The binder covered a patch of strands and loops on the cyanophage baseplate Pam3 plug gp18 domain-containing protein. This surface mixed exposed backbone with hydrophobic and charged side chains, and the 85-residue minibinder laid its first two helices across it.

Target sequence: MIMQQIPVTQSPHQEQTFEFNGTKIRLTLRFNSVGRFWAMDVFELVNQKQICTGQALACGVPLLVRSTQPYFFFLEDESGAELDPMEISDLGTRCFLYIGEKSS

Starting binder: SLKQKLDAFQGKVDSLITLILIIKKTKDPERKANFADDGVEQLAELASMAYNIRKDDPDLSEETENYLIYEVKRQGEDLVKVINQ

A model of the two together, with the target as the first chain:
């Protein structure tokens, strides 16, 4: 199973496009200052399909693993303690976002 | 289009399923409460999406209409369950 790191920044609203296993994905990340969590939207450009909106990010939980997509997201806390990114500065510094292929 | 609306609905369902797992694993009471509050908001949006699709597309198949109704109910029940534990 291949895991690809998604390069993210600390900007509280950021958007990028990238390709994973032939699928062109638009990823939007927003920091929710009231709830103190990062959230993501995932959109497939070729299919013009909204895959999720406002998906809260937590460490150690495979994100969207139960969707029909052949991929999932994973947030890793580098400290190993599975501490969620509660500050803007936590993303891309301590917590790293990955996209991976679902396996059977 | 109806396809786009149904895709967005399913995407919100998938996000809420993941959020319910996050709430279940979260032990810090403040963090759990914040995720639960987001969950209630996401469920309300899901219900609104289902209502608007049914209202705007009155010729939906029985299967599609049942999917919209039952998915909102299922997610609501699952959310309440994890919030109360």
């Amino acid at each position: 199973m291949i895991m690809q790191q998604i390069p993210v920044t600390q900007s509280p609203h950021q958007e990028q496009t990238f390709e994973f296993n032939g699928t062109k994905i638009r990823l939007t990340l927003r920091f929710n200052s009231v709830g103190r969590f990062w959230a993501m939207d995932v959109f497939e450009l070729v299919n013009q399909k909204q895959i999720c909106t406002g998906q809260a990010l937590a460490c150690g939980v495979p994100l969207l693993v139960r969707s029909t997509q052949p991929y999932f997201f994973f947030l890793e806390d580098e400290s190993g303690a599975e501490l969620d990114p509660m500050e803007i500065s936590d993303l891309g510094t301590r917590c790293f976002l990955y996209i991976g292929e679902k396996s059977s | 289009s109806l396809k786009q609306k149904l895709d967005a609905f399913q995407g919100k369902v998938d996000s809420l399923i993941t959020l319910i797992l996050i709430i279940k694993k979260t032990k810090d009471p403040e963090r759990k409460a914040n995720f639960a509050d987001d969950g209630v908001e996401q469920l309300a949006e899901l219900a609104s999406m289902a209502y608007n699709i049914r209202k705007d597309d009155p010729d939906l198949s029985e299967e599609t209409e049942n999917y919209l109704i039952y998915e909102v109910k299922r997610q609501g029940e699952d959310l309440v369950k994890v919030i109360n534990q």

Every structure and effect on binding described here came from computation, with nothing measured in an experiment. A script chose the substitutions, applying each set to the best design so far. Residues belong to the binder unless identified as the target's.

## Candidate 1: the middle of helix 1

Ser15→Gln + Thr18→Ile + Leu19→Phe + Leu21→Phe enlarged four side chains. Ser15 had hydrogen-bonded to target Gln55 and Thr18 to the backbone of target Leu64, while both leucines only grazed the surface.

Predicted affinity fell sharply, and no reliable complex emerged. Added bulk or lost hydrogen bonds may have been responsible.

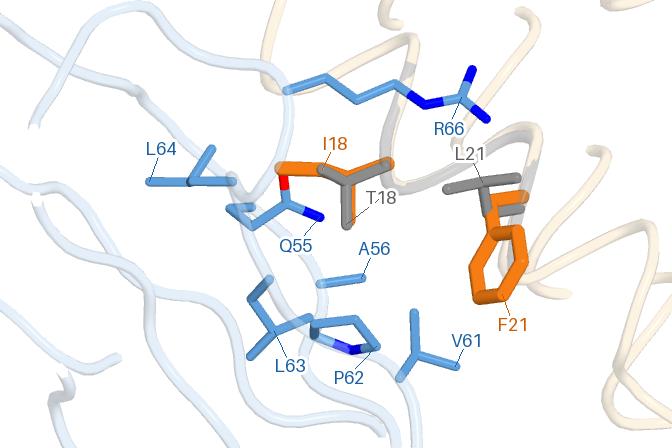
Thr18→Ile and Leu21→Phe overlaid on the earlier pose near target Gln55, Val61 and Leu64, with old side chains gray, new ones orange and target residues blue. These views use one predicted model apiece and draw its polar contacts as dashes; the text counts only contacts that most of the models share.

## Candidate 2: acids and hydrophobic contacts

In Ser15→Asp + Leu21→Glu + Ile22→Val + Phe35→Tyr, two acids arrived alongside changes to two hydrophobic contacts. Ile22 had rested against target Ala58 and Val61, and Phe35 against target Phe37 and Ala56.

The combination greatly weakened modelled binding and left the binder's placement uncertain, so no single substitution could be blamed.

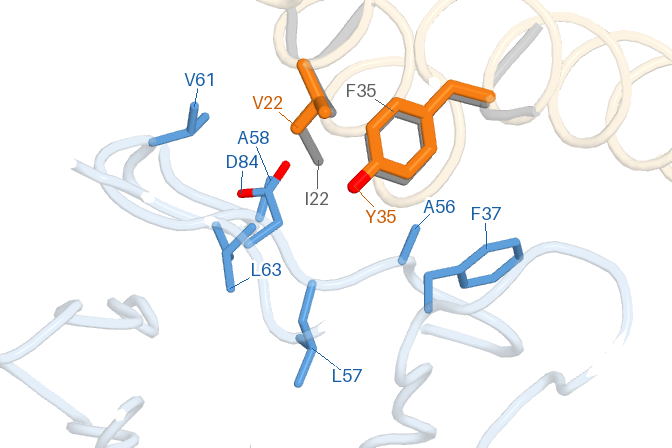
Ile22→Val and Phe35→Tyr overlaid on the earlier pose near target Phe37, Ala58 and Val61.

## Candidate 3: positions 15 and 18

Ser15→Thr + Thr18→Asp altered two residues that lay against target Gln55, with Thr18 also reaching target Leu63 and Leu64.

This was a predicted affinity-enhancing change, and both substitutions were carried forward. Thr15 now hydrogen-bonded to the backbone of target Thr53, while Asp18 kept its predecessor's contacts. Ile22 also reached target Ala56, and Gln42 bonded to the backbone of target Gly54. Compact polar side chains may have let the helices settle more snugly.

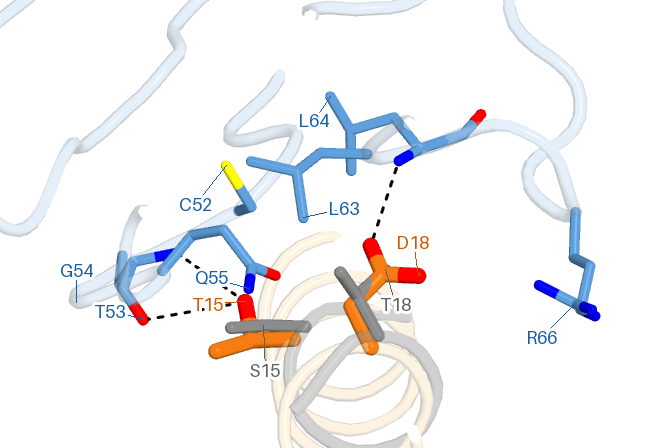
Ser15→Thr and Thr18→Asp beside target Thr53, Gln55 and Leu64.

## Candidate 4: Ile22 and helix 2

Next came Ile22→Leu + Arg31→Lys + Asn34→Ala + Gln42→Glu. Ile22 had touched target Ala56, Ala58 and Val61, and the other three had hydrogen-bonded to the target backbone at Gly35, Arg36 or Gly54.

This variant was expected to bind far more weakly than the best design so far. It had no dependable pose to explain why, although even similar side chains differ in shape and hydrogen bonding.

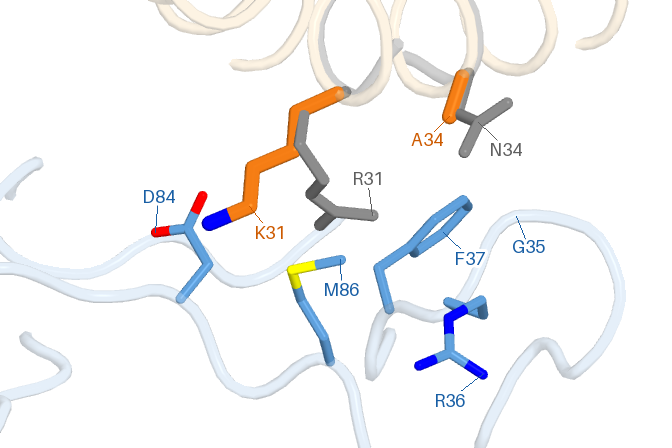
Arg31→Lys and Asn34→Ala overlaid on the earlier pose near target Gly35, Arg36 and Met86.

## Candidate 5: positions 11 and 15

Gly11→Trp + Thr15→Asn replaced a glycine that skimmed target Gln50 through Cys52 and the threonine bonded to target Thr53.

In the model, the binder held the target much less firmly. Trp11 lay along target Lys49 through Ile51 and Asn15 met target Cys52, but positions 12 and 15 both lost their hydrogen bonds to target Thr53. The large ring may have wedged the helix away from that residue.

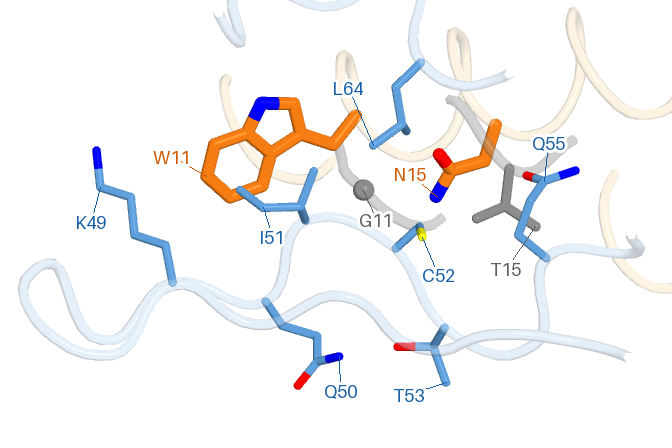
Gly11→Trp and Thr15→Asn along target Lys49 through Thr53.

## Candidate 6: both helices and a loop

Lys25→Arg + Asp38→Tyr + Asn52→Asp + Leu60→Ile ranged across the binder. Lys25 had touched target Val61 and bonded to the backbone of target Cys59, and Asp38 had leaned on target Phe37. The other two had no lasting target contact.

Predicted affinity increased, and all four substitutions joined the best design so far. Arg25 kept lysine's contacts and added a salt bridge to target Asp84. Tyr38 stayed against target Phe37 and hydrogen-bonded to the backbone of target Gly54, a dual role suited to a ring bearing a hydroxyl. These gains plausibly outweighed the loss of backbone bonds from Asn34 and Gln42 and of Phe35's contact with target Ala56. Asp52 and Ile60 stayed out of the interface.

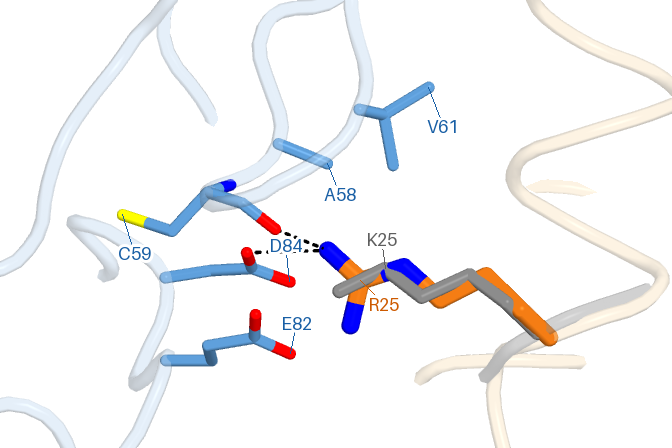
Lys25→Arg near target Cys59, Val61 and Asp84.

## Candidate 7: changes in size and polarity

Gln4→Ser + Asp18→Leu + Ile22→Trp + Tyr38→Gln changed one marginal contact and three substantial ones. Asp18 and Tyr38 had bonded to the target backbone, and Ile22 had occupied the hydrophobic patch around target Ala58.

The set severely weakened predicted binding, with no trustworthy bound arrangement. Leucine's side chain cannot hydrogen-bond and tryptophan may have been too large, but neither was tested alone.

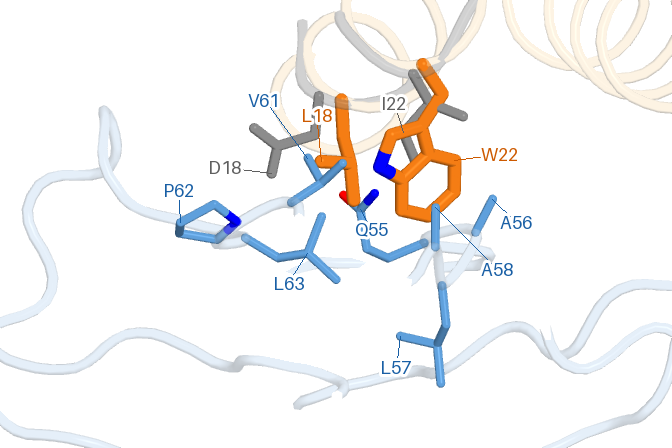
Asp18→Leu and Ile22→Trp overlaid on the earlier pose near target Gln55, Val61 and Leu63.

## Candidate 8: four polar residues

Lys12→Ser + Asp18→Phe + Arg25→Lys + Asn34→Leu replaced partners of target Thr53, Leu64, Asp84 and Gly35, respectively.

The change was computed to be strongly affinity-reducing, and the binder could not be placed with confidence. Removing two hydrogen-bonding contacts on helix 1, at positions 12 and 18, was a possible cause.

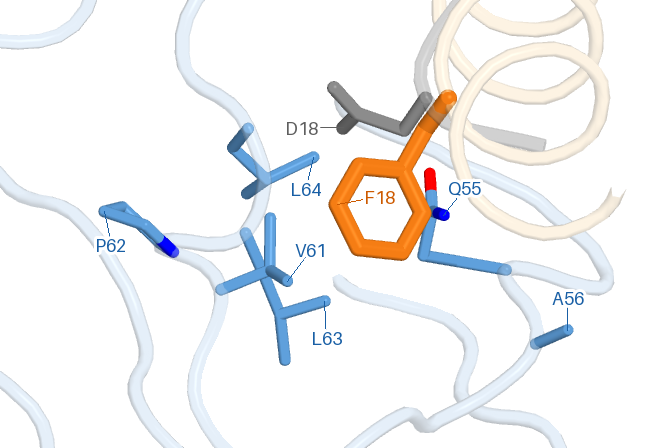
Asp18→Phe near target Gln55, Leu63 and Leu64.

## Candidate 9: positions 15 and 35

Thr15→Ser + Phe35→Gln restored the original serine where threonine had bonded to target Thr53, and removed a ring that had rested on target Phe37.

The expected result was weaker binding. Ser15 switched its hydrogen bond back to target Gln55, and Gln35 merely brushed target Asp84. Asp18 gained a bond to target Gln55 but left target Leu63, while Ile22 lost target Ala56 and Val61. Reduced hydrophobic packing probably contributed.

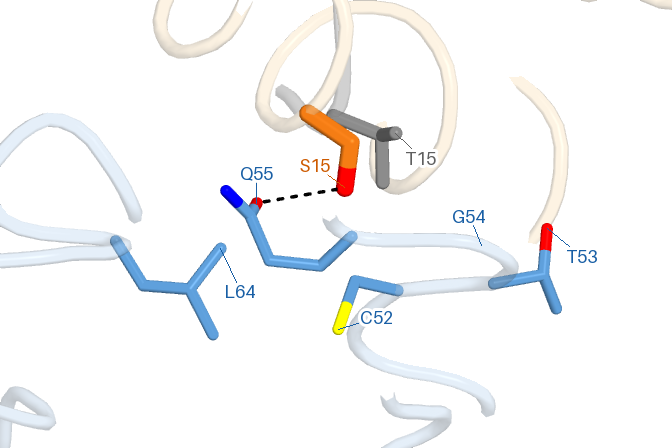
Thr15→Ser beside target Thr53 and Gln55.

## Candidate 10: Asp7 and the loop contacts

In Asp7→Glu + Arg25→Lys + Asn34→Ala + Phe35→Tyr, the outgoing residues had contacted target Lys49, Asp84, Gly35 and Phe37, respectively.

The binder was predicted to hold the target about as firmly, and the substitutions were not kept. Glu7 still met target Lys49, and Lys25 retained target Cys59 and Val61, while Ala34 made little contact. Positions 25 and 31 both lost salt bridges to target Asp84. Tyr35 may have compensated by hydrogen-bonding to that acid while staying on target Phe37.

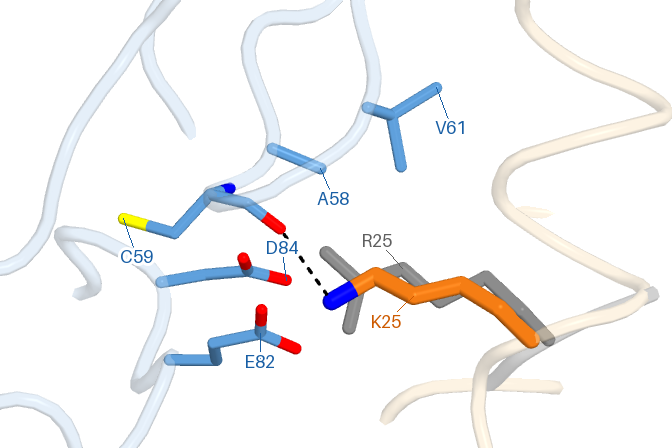
Arg25→Lys near target Cys59, Val61 and Asp84.

## Candidate 11: along helix 1

Ala8→Gln + Gly11→Asn + Asp14→Ile + Ile22→Phe followed. Ala8 and Gly11 had sat by target Gln50, Asp14 against target Ser67, and Ile22 on its hydrophobic patch.

Computed affinity dropped steeply. Asn11 gained bonds to the target backbone, Phe22 reached target Leu63 and Asp18 formed a salt bridge with target Arg66. However, Thr15 lost its bond to target Thr53, and Gln8 had no steady contact. The new interactions may have come at the cost of shifting the helix.

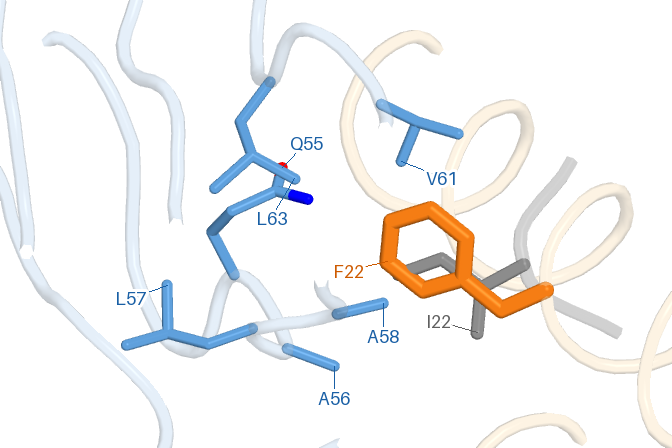
Ile22→Phe among target Ala56, Ala58, Val61 and Leu63.

## Candidate 12: three backbone partners

Thr15→His + Leu19→Gln + Arg31→His + Tyr38→Ile replaced a lightly engaged leucine and three residues bonded to the target backbone at Thr53, Arg36 and Gly54. Arg31 had also contacted target Asp84 and Met86.

Together they weakened predicted binding drastically and yielded no convincing pose. Disturbing backbone bonds on both helices at once was a likely reason.

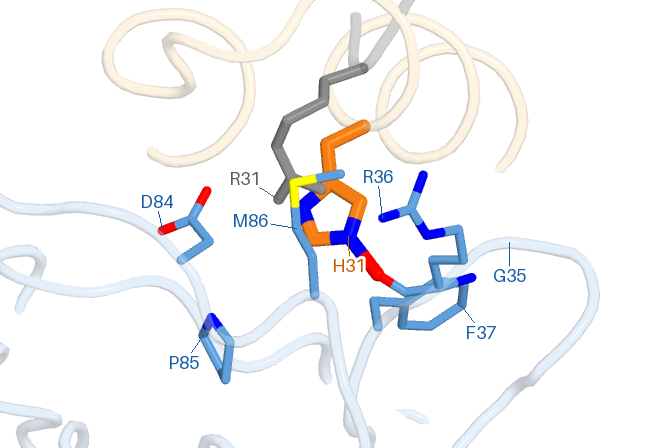
Arg31→His near target Arg36, Asp84 and Met86.

## Candidate 13: positions 12 and 18

Lys12→Gln + Asp18→Ser neutralized two residues that had hydrogen-bonded to target Thr53 and Leu64.

This amounted to a large predicted reduction in affinity. Both replacements kept their backbone bonds, but Gln12 lost the bond to target Thr53's side chain, and Ser18 no longer pressed against target Gln55 and Leu63. Thr15's backbone bond also disappeared. Retaining one hydrogen bond per position apparently was not enough.

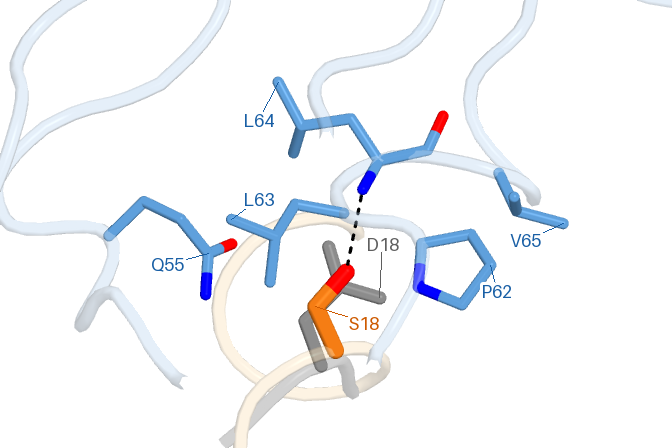
Asp18→Ser beside target Gln55, Leu63 and Leu64.

## Candidate 14: positions 38 and 42

Tyr38→Leu + Gln42→Asn shortened two helix 2 side chains. Tyr38 had spanned target Phe37 and Gly54, while Gln42 only skirted target Thr53 and Gly54.

The variant was expected to bind much more weakly, and its position on the target was unresolved. The tyrosine's larger contact made its removal the likelier cause.

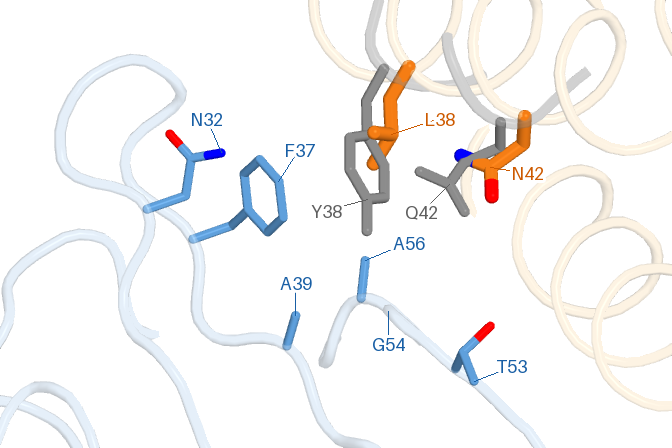
Tyr38→Leu and Gln42→Asn near target Phe37, Thr53 and Gly54.

## Candidate 15: positions 7 and 38

Asp7→Tyr + Tyr38→Leu paired the same leucine with a change to the residue lying against target Lys49.

The modelled binder held the target far less firmly. Tyr7 still touched target Lys49 and Leu38 target Phe37, but position 38's bond to target Gly54 was gone. New backbone bonds from Gln4 and Gln42 did not offset the decline. Two poor results sharing Tyr38→Leu pointed to the tyrosine, though neither isolated it.

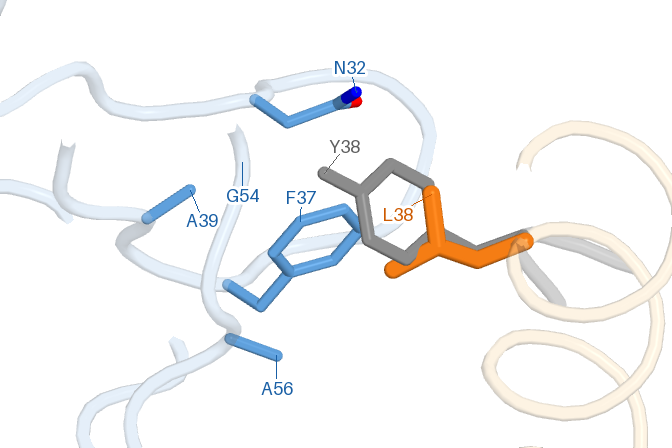
Tyr38→Leu near target Phe37 and Gly54.

## Candidate 16: Gly11 and helix 2

Gly11→Asp + Arg31→Asn + Asn34→Ser + Gln42→Glu put acids at two glancing contacts. It also changed Arg31, a partner of target Arg36 and Asp84, and Asn34, which lay on target Gly35.

Predicted affinity decreased greatly. Asn31 hydrogen-bonded to target Asp84 but lacked arginine's salt bridge and backbone bond. Ser34 bonded to target Gly35 and Asp18 paired with target Arg66, yet Asp7, Asp14 and Thr15 all lost contacts, suggesting that helix 1 had shifted.

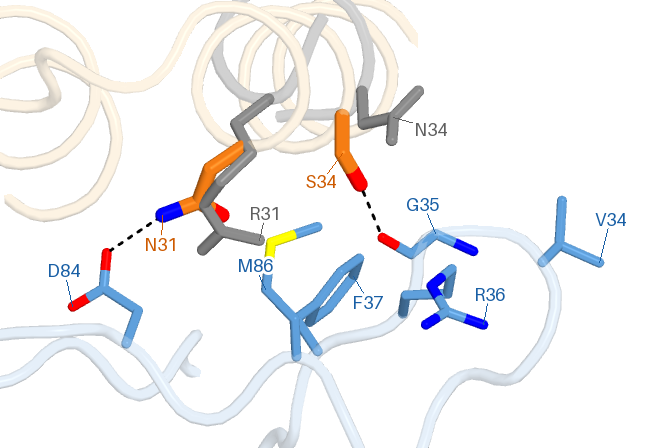
Arg31→Asn and Asn34→Ser near target Gly35, Asp84 and Met86.

## What the predictions favored

Candidate 6 was the best overall, with a confidently modelled interface and far better predicted binding than the start. It carried Ser15→Thr + Thr18→Asp + Lys25→Arg + Asp38→Tyr + Asn52→Asp + Leu60→Ile.

Final binder: SLKQKLDAFQGKVDTLIDLILIIKRTKDPERKANFADYGVEQLAELASMAYDIRKDDPDISEETENYLIYEVKRQGEDLVKVINQ

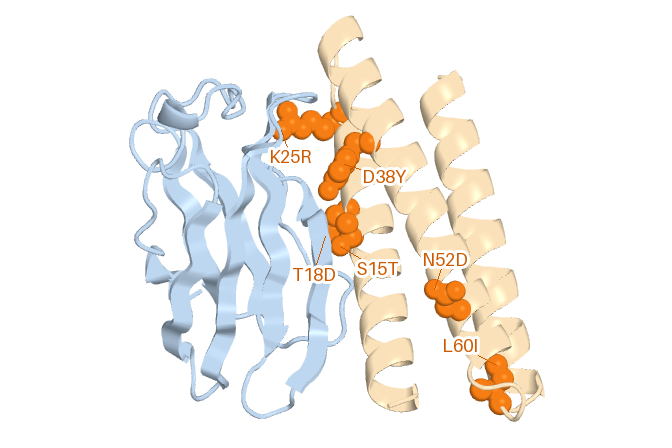
The final complex, with the target pale blue, the binder pale orange and side chains that differ from the start as orange spheres.

Because substitutions always came in groups, individual preferences remain inferences. On helix 1, the predictions favored polar side chains that reached the target's backbone: Lys12 and Thr15 at target Thr53, and Asp18 at target Leu64. Every variant seen to lose the Thr15 bond fared worse. Further along, they favored a medium-sized hydrophobe, Ile22, on target Ala56, Ala58 and Val61, and a long basic residue at position 25 beside target Cys59.

On helix 2, they favored Arg31 between target Arg36 and Asp84, and aromatic rings at positions 35 and 38 against target Phe37, with Tyr38 also bonding to target Gly54. Glu7, Lys25, Ala34 and Tyr35 were tolerated together. The changes to avoid appeared to be extra bulk at positions 11, 15 and 22, hydrophobic side chains at 18, shorter ones at 12 and 31, and the loss of either aromatic ring.